A methionine sits near the start of a short helix on our target, a redox-active protein (C_GCAxxG_C_C) from Fibrobacteraceae. Around it, the site offers a pair of tyrosines, a leucine and a polar loop. The binder is an antibody Fv.

Target: MKEYAKDYHAKHLGNCAMSVAAAWLNAHQGDMSEVERFRSCGGGRAEGGLCGALYAALQYCPAQKDKITEEFRKRCNGTLCSELRPSKNHTCNDRVGVAAAILDELEESK

Starting binder: VH: QVQLVQSGAEVKKPGASVKVSCKAFGYTFTRYAIHWVRQAPGQGLEWVGWIHPKDGKTNYAQKFQGRVTMTRDTSISTAYMELSRLRSDDTAVYYCARLDQSLPPTVIWGQGTMVTVSS VL: DIQMTQSPSSVSASVGDRVTIACRASESITHYLNWYQQRPGKAPQLLIYAASFLESGVPSRFSGSGSGTDFTLTINSLQPEDFATYYCQQLYRSPQTFGGGTKLEIK

This is the structural model for those sequences.
Amino acid sequence: MKEYAKDYHAKHLGNCAMSVAAAWLNAHQGDMSEVERFRSCGGGRAEGGLCGALYAALQYCPAQKDKITEEFRKRCNGTLCSELRPSKNHTCNDRVGVAAAILDELEESK
Amino acid sequence: QVQLVQSGAEVKKPGASVKVSCKAFGYTFTRYAIHWVRQAPGQGLEWVGWIHPKDGKTNYAQKFQGRVTMTRDTSISTAYMELSRLRSDDTAVYYCARLDQSLPPTVIWGQGTMVTVSS
Amino acid sequence: DIQMTQSPSSVSASVGDRVTIACRASESITHYLNWYQQRPGKAPQLLIYAASFLESGVPSRFSGSGSGTDFTLTINSLQPEDFATYYCQQLYRSPQTFGGGTKLEIK
Repeated sequence: MKEYAKDYHAKHLGNCAMSVAAAWLNAHQGDMSEVERFRSCGGGRAEGGLCGALYAALQYCPAQKDKITEEFRKRCNGTLCSELRPSKNHTCNDRVGVAAAILDELEESK
Repeated sequence: QVQLVQSGAEVKKPGASVKVSCKAFGYTFTRYAIHWVRQAPGQGLEWVGWIHPKDGKTNYAQKFQGRVTMTRDTSISTAYMELSRLRSDDTAVYYCARLDQSLPPTVIWGQGTMVTVSS
Repeated sequence: DIQMTQSPSSVSASVGDRVTIACRASESITHYLNWYQQRPGKAPQLLIYAASFLESGVPSRFSGSGSGTDFTLTINSLQPEDFATYYCQQLYRSPQTFGGGTKLEIK
């Protein structure tokens, strides 16, 4: 999922949330039409001001939400768009990759 | 090398059934759906359905609902499509394909299986 | 189901010509469109994915454009090997339907 999500985002096919959603749907035989529900979740507009990439990951793996959030915070030094956007240590594309990599890792541990 | 290899050509009478096989090589069979697409002589491509090998979940085009059954055997990396109550307008080349939505997609088509339905 | 309407159904053109093939979806599919080339007796081959991205090894004379409902495949400076039938396919929602095809004949 990591490589897919980063490439989707790099090709400007959608925002950070859409990119993670597209990767998950592709890996799980979902219809790509479902990506559209994340169009309004970019730029800090996701619930609670969350990073859109993190938000999308939480929507697909809600039973693991605390684990995903903790791991994302550890790797990205924050969870909110307002905390993450000023950082020069990682790009939006990097955070897309982190969220998708966490999903990959959860599937490998099953 | 990634490939999909299909069973050989079949000639059937109306009312019979046909079962076409599609064996996968060179990739993890359970990771990707197998699509079935047919092409009548001189005609366009028509989507029949897909099967996901991991769980056996299927999705069929409405036109084939009730006549098509897709199955798989994960132990031999093989997908199957069975079409029952055959009629002459089912005469076509039947393709299996891996049509993933990767970026870039890895699109792999089988060589096709000619199914001829004639009296 | 999403219907894909392709036009023209056939076209005859000369080597060196520019050809444009249209594909229209019955509802928005955003960018989830592939273009295929099929030579006689062969399985289809991918040319363009996500409406506008060229598959590896495909000559640069091929290009795709469009989003939403209206899409085009353009072949600049036709070559003899471009004699084939071209199909669009939507991958937005199951069933992932195909257009009716466009047969390209070289004069």

Every structure and binding outcome here comes from computation, not measurement. Numbering runs sequentially along each chain rather than following an antibody scheme, and binder residues are labelled heavy or light.

At the start, light H31 and Y32 meet target Y8, while light Y92, R93 and S94 follow the target from D31 to E36. Heavy W50 and H52 touch target Q29, and CDR-H3 reaches target Y4. Each design builds on the baseline, the best binder so far.

Does heavy Q101F + light H31F leave binding unchanged?

Prediction: Yes, roughly, so the baseline stays. In CDR-H3, phenylalanine keeps the backbone hydrogen bond to target Y4 but loses the one to N26, along with contact with M32. In CDR-L1, the new ring lies against target Y8 and L13, as the histidine does.

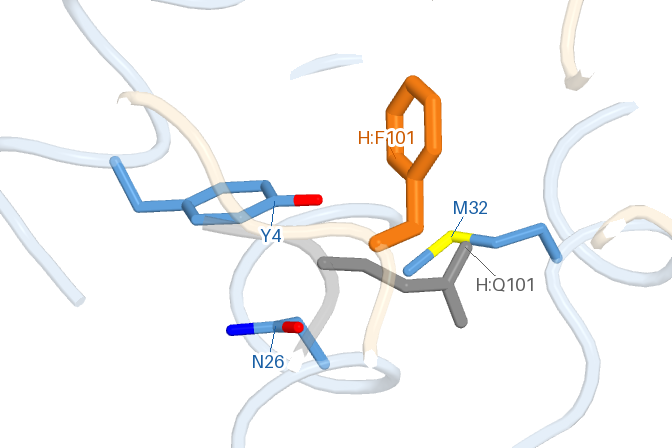
Heavy Q101F, with the old side chain gray, the new one orange, and target Y4, N26 and M32 blue. Here and below, any dashes link polar atoms that lie close in one sampled model; the description keeps to bonds found in a majority of the models.

Is light H31A + F53Y something I'd regret ordering?

Prediction: Probably; binding gets far worse. Alanine removes the ring that meets target Y8 and L13, and tyrosine adds a hydroxyl to the CDR-L2 ring beside target K11. No reliable model of the complex emerges, and neither mutation can be blamed alone.

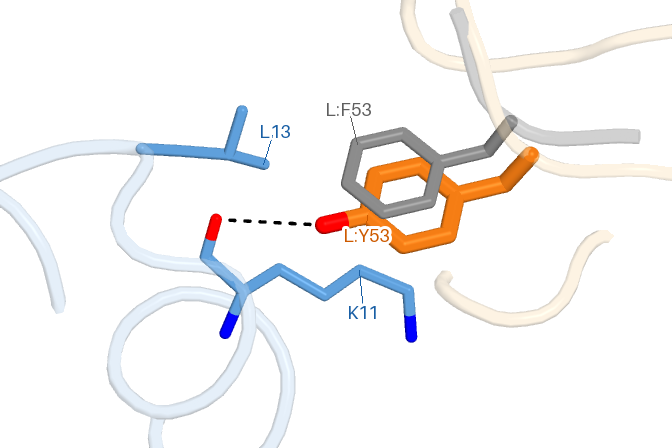
Light F53Y with target K11 and L13.

Is heavy S102I harmful or helpful to the complex?

Prediction: Helpful, and it becomes the baseline. The serine in CDR-H3 only grazes target Y4 and N26, and isoleucine only grazes Y4. Elsewhere, light A50 gains contact with target L13, while heavy H52 loses its hydrogen bond to target Q29. These contacts don't clearly explain the gain.

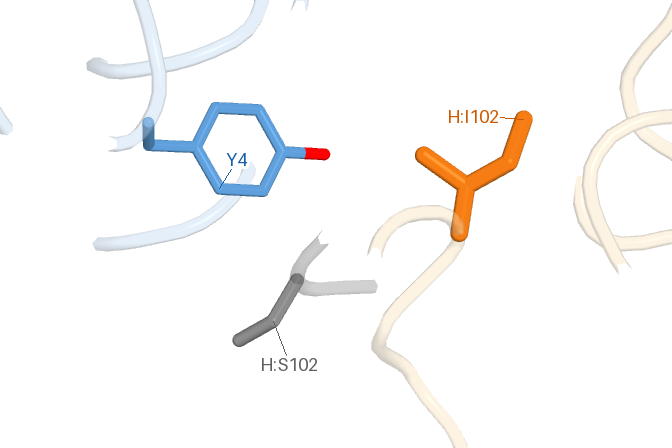
Heavy S102I with target Y4, the old binder overlaid on the new pose.

Does light L91E improve binding?

Prediction: No, it makes binding far worse. Either side chain at this CDR-L3 position just brushes target M32. Heavy L103 gains contact with target L13, and light Y92 loses target E36. Such small shifts hardly account for the drop; perhaps a charge is costly where leucine sits.

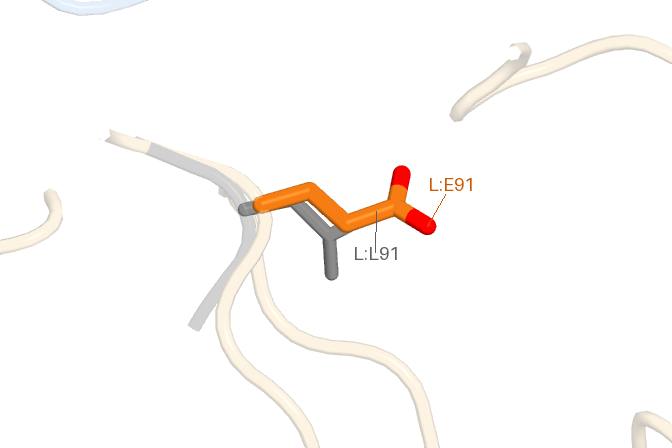
Light L91E, with no target residue near enough to draw.

Does light Q96Y tend to improve or spoil binding?

Prediction: It seems to do neither, and is set aside. The glutamine in CDR-L3 scarcely reaches target D31, whereas tyrosine rests against it and forms a hydrogen bond. An extra bond need not pay, possibly because both partners give up water to make it.

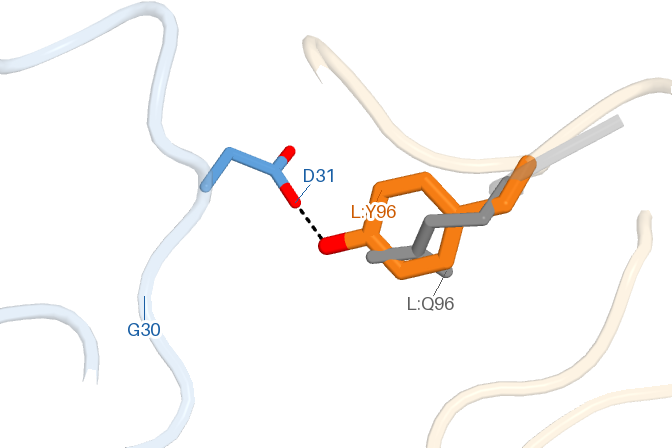
Light Q96Y with target G30 and D31.

Does light F53Q leave binding unchanged?

Prediction: No, binding goes down. Phenylalanine lies against target K11, and glutamine almost loses touch with it. Lysine has a long hydrocarbon stem beneath its charge, which a flat ring probably covers better than a flexible amide.

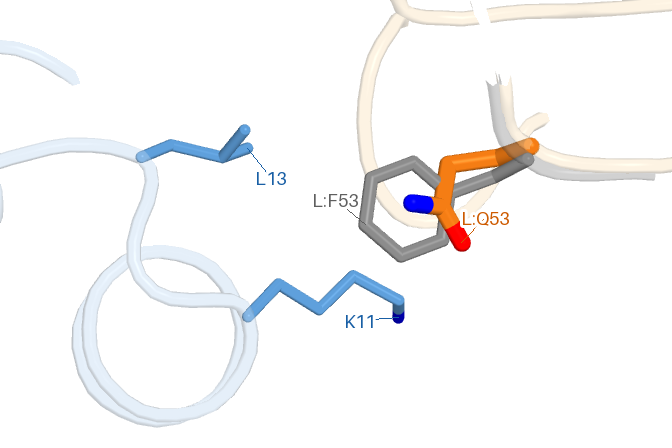
Light F53Q with target K11 and L13.

Would I be glad or sorry to have ordered light Y32I?

Prediction: Probably sorry; binding gets worse. This CDR-L1 tyrosine hydrogen-bonds to target Y8 and leans on M32. Isoleucine keeps no lasting contact, and light A50 loses target L13 too. Being hydrophobic is apparently no substitute for tyrosine's reach and hydroxyl.

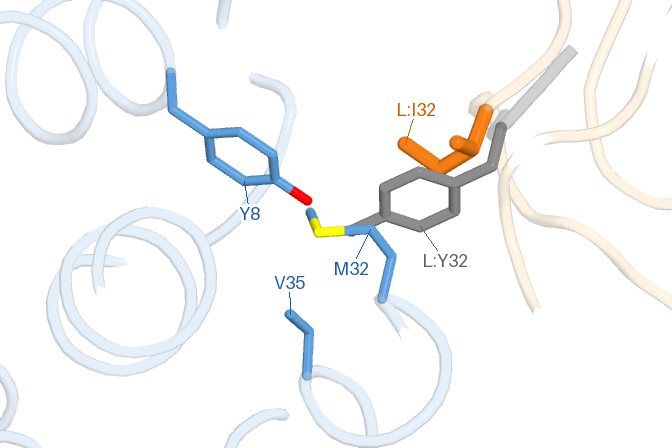
Light Y32I with target Y8, M32 and V35.

Is light H31F + Y92V harmful or helpful to the complex?

Prediction: Helpful, and both mutations join the baseline. Phenylalanine covers target Y8 and L13, where the histidine by now meets only L13. Valine keeps the backbone hydrogen bond with target M32 but gives up tyrosine's bond with S33 and its packing against M32, S33 and E36.

Heavy K54 also gains a hydrogen bond to the backbone of target E107. Heavy H52 loses target Q29, light A50 loses target L13, and light S94 loses its backbone bond to target D31. Better cover of a hydrophobic patch may contribute, but the credit belongs to the pair.

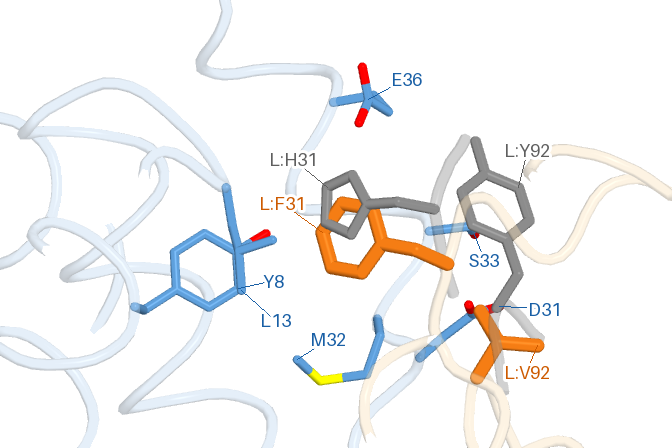
Light H31F + Y92V with target Y8, L13, D31, M32, S33 and E36.

Does heavy D100Y + I102V improve binding?

Prediction: No, it's roughly neutral, so neither is kept. Tyrosine settles against target N26, which aspartate only skims. Meanwhile, valine loses the contact that isoleucine now makes with target Y8 and merely brushes Y4. The two CDR-H3 changes may offset each other.

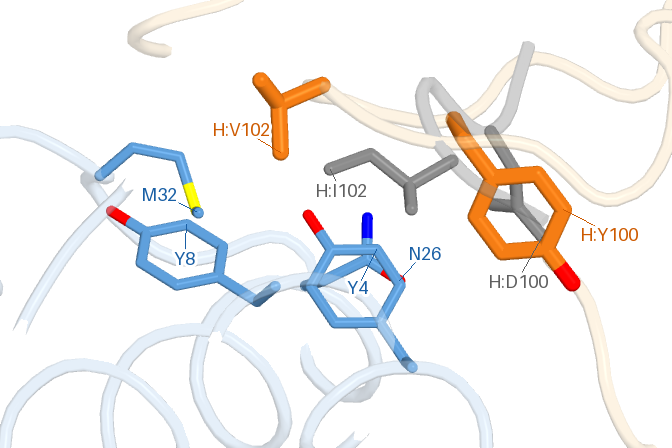
Heavy D100Y + I102V with target Y4, Y8, N26 and M32, the old binder overlaid on the new pose.

Is heavy P104E likely to improve or spoil binding?

Prediction: Apparently neither, and proline stays. Neither residue at this CDR-H3 position holds a contact with the target. A salt bridge appears between light R93 and target D31, without evident benefit.

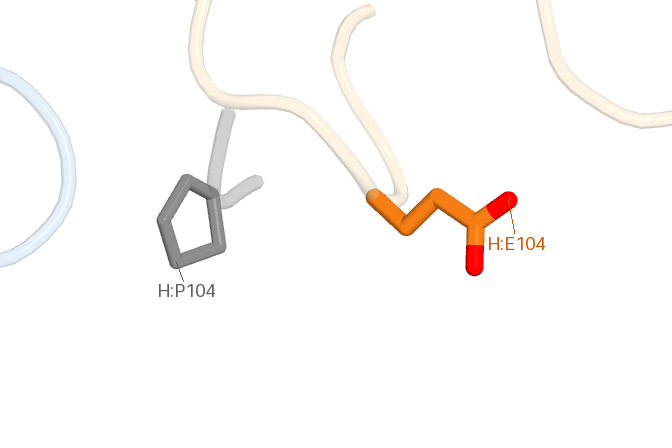
Heavy P104E, the old binder overlaid on the new pose, with no target residue near enough to draw.

Does light V92L leave binding unchanged?

Prediction: Yes, essentially, so valine stays. Leucine preserves the backbone hydrogen bond with target M32 and adds packing against M32 and S33. Either branched hydrophobic side chain seems adequate.

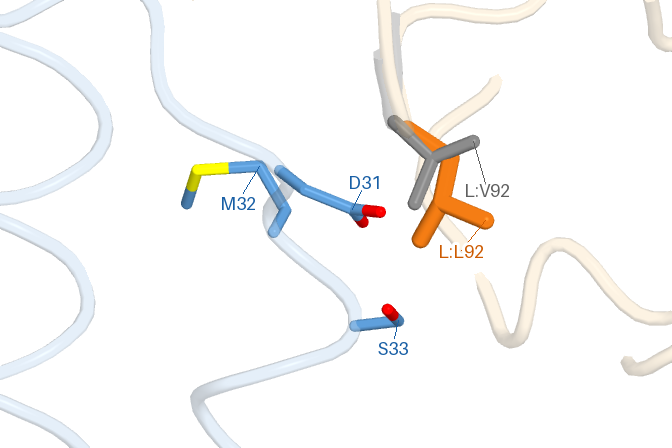
Light V92L with target D31, M32 and S33.

Would I regret ordering light Y32W + F53E, or welcome it?

Prediction: Probably regret it; binding gets far worse. Tryptophan touches target Y8 and M32 but lacks tyrosine's hydrogen bond to Y8. Glutamate abandons phenylalanine's contacts with target K11 and L13, and light Y49 loses that lysine too. Light T30 newly meets target E36, and light R93 forms a salt bridge with target D31, without rescuing the design. Either mutation could be responsible, but placing an acid near a lysine clearly doesn't guarantee that they pair.

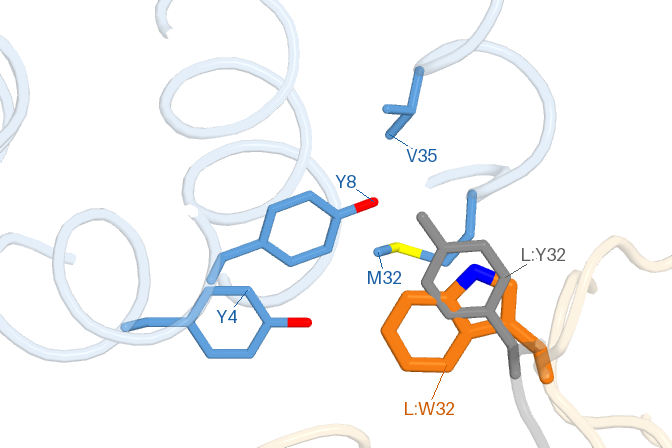
Light Y32W with target Y4, Y8, M32 and V35.

Is light Y32R + R93K harmful or helpful to the complex?

Prediction: Very harmful. Arginine replaces the tyrosine linking target Y8 and M32, and lysine replaces the arginine resting on target D31. The modelled pose is too uncertain to read new contacts from. Losing the tyrosine is a plausible cause, given its other replacements, though this pair can't establish that.

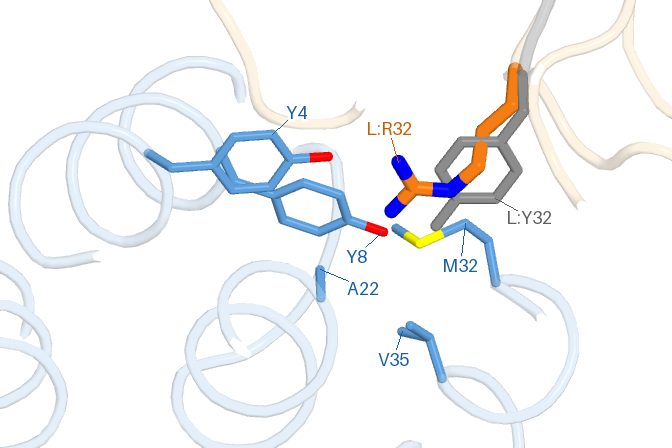
Light Y32R with target Y4, Y8, A22, M32 and V35, the variant overlaid on the earlier design's pose.

Does heavy W50Y improve binding?

Prediction: No, it's roughly neutral, and tryptophan stays. Both rings sit against target Q29, suggesting that either aromatic serves at this CDR-H2 position. The salt bridge from light R93 to target D31 again appears without a payoff.

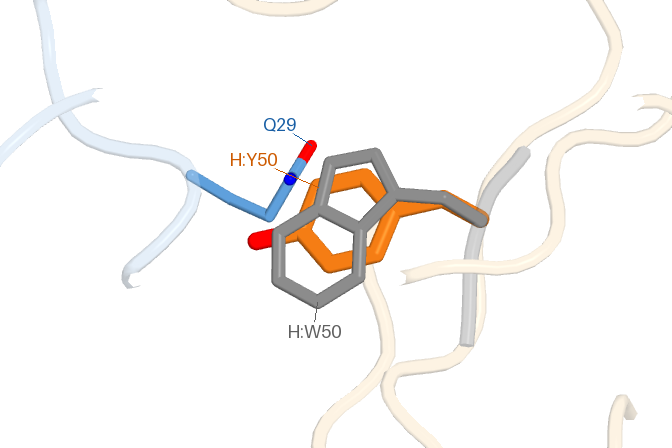
Heavy W50Y with target Q29.

Does heavy L103S tend to improve or spoil binding?

Prediction: It tends to improve it, and becomes the baseline. By now, this CDR-H3 leucine only skims target E3, Y4, D7 and K11, a mostly charged helix surface. Serine makes a hydrogen bond to target D7. A small hydroxyl probably suits those surroundings better than a greasy side chain with little to rest on.

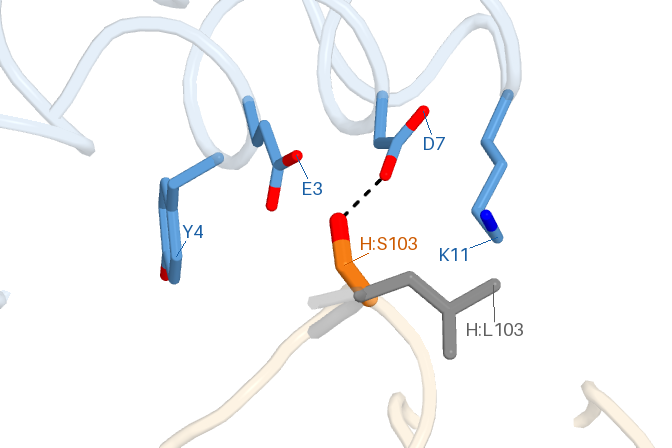
Heavy L103S with target E3, Y4, D7 and K11.

Does heavy I102G leave binding unchanged?

Prediction: No, binding goes down. In the current baseline, isoleucine nestles among target Y4, D7, Y8 and L13. Glycine leaves only a faint touch on Y4, and a backbone hydrogen bond gained from heavy Q101 to target N26 doesn't compensate. Lost packing, and perhaps a floppier loop, would explain the cost.

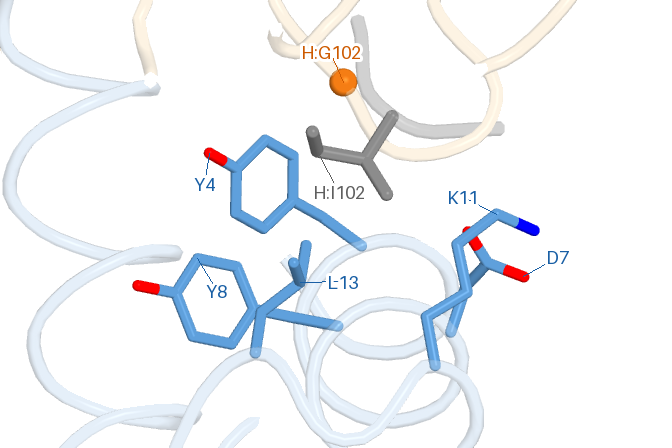
Heavy I102G with target Y4, D7, Y8, K11 and L13.

Would I be pleased or sorry to have ordered light V92G?

Prediction: Probably sorry; binding gets worse. The backbone hydrogen bond with target M32 survives, but the packing that valine now makes against M32 and S33 disappears. Heavy S103 also loses its bond to target D7. A side chain here may both fill space and steady CDR-L3.

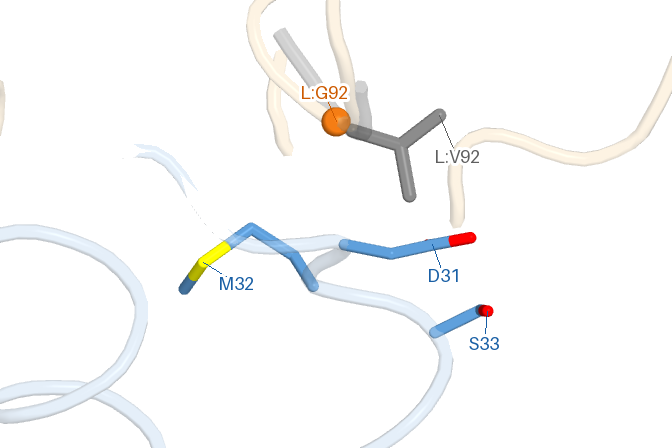
Light V92G with target D31, M32 and S33.

The best design overall carries heavy S102I + L103S and light H31F + Y92V. It is predicted to bind far better than the start, with a confidently modelled interface.

Final binder: VH: QVQLVQSGAEVKKPGASVKVSCKAFGYTFTRYAIHWVRQAPGQGLEWVGWIHPKDGKTNYAQKFQGRVTMTRDTSISTAYMELSRLRSDDTAVYYCARLDQISPPTVIWGQGTMVTVSS VL: DIQMTQSPSSVSASVGDRVTIACRASESITFYLNWYQQRPGKAPQLLIYAASFLESGVPSRFSGSGSGTDFTLTINSLQPEDFATYYCQQLVRSPQTFGGGTKLEIK

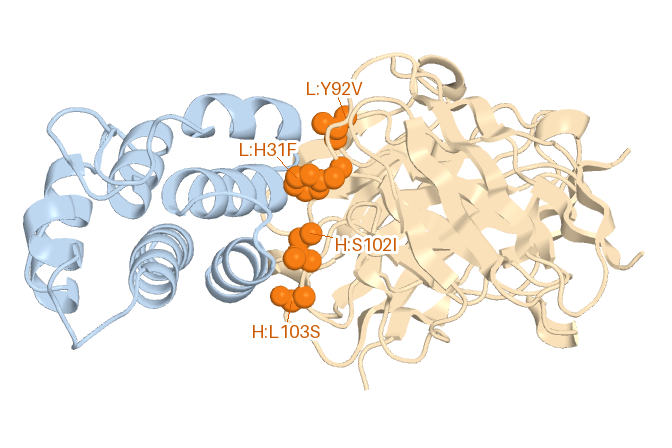
The final complex, with the target pale blue, the binder pale orange and side chains that differ from the start as orange spheres.

So what does this target want? The predictions favor hydrophobic cover for its Y4, Y8 and L13 patch, supplied by heavy I102 and light F31, though the latter improves things only as part of a pair. They favor light Y32, whose hydroxyl and ring can engage target Y8 and M32 together, and light F53 as a ring across target K11 and L13.

Beside target D7, they prefer the small, polar heavy S103. At light position 92, valine or leucine suits the backbone pairing with target M32. At heavy position 50, tryptophan or tyrosine serves against target Q29, which also hydrogen-bonds to heavy H35 in the final model.

The predictions argue against replacing light Y32, swapping light F53 for a polar, non-aromatic residue, putting an acid at light position 91, or trimming heavy I102 or light V92 to glycine. Extra polar bonds to target D31 bring no evident reward, so they look a poor reason to disturb the packing around target Y8, L13 and M32.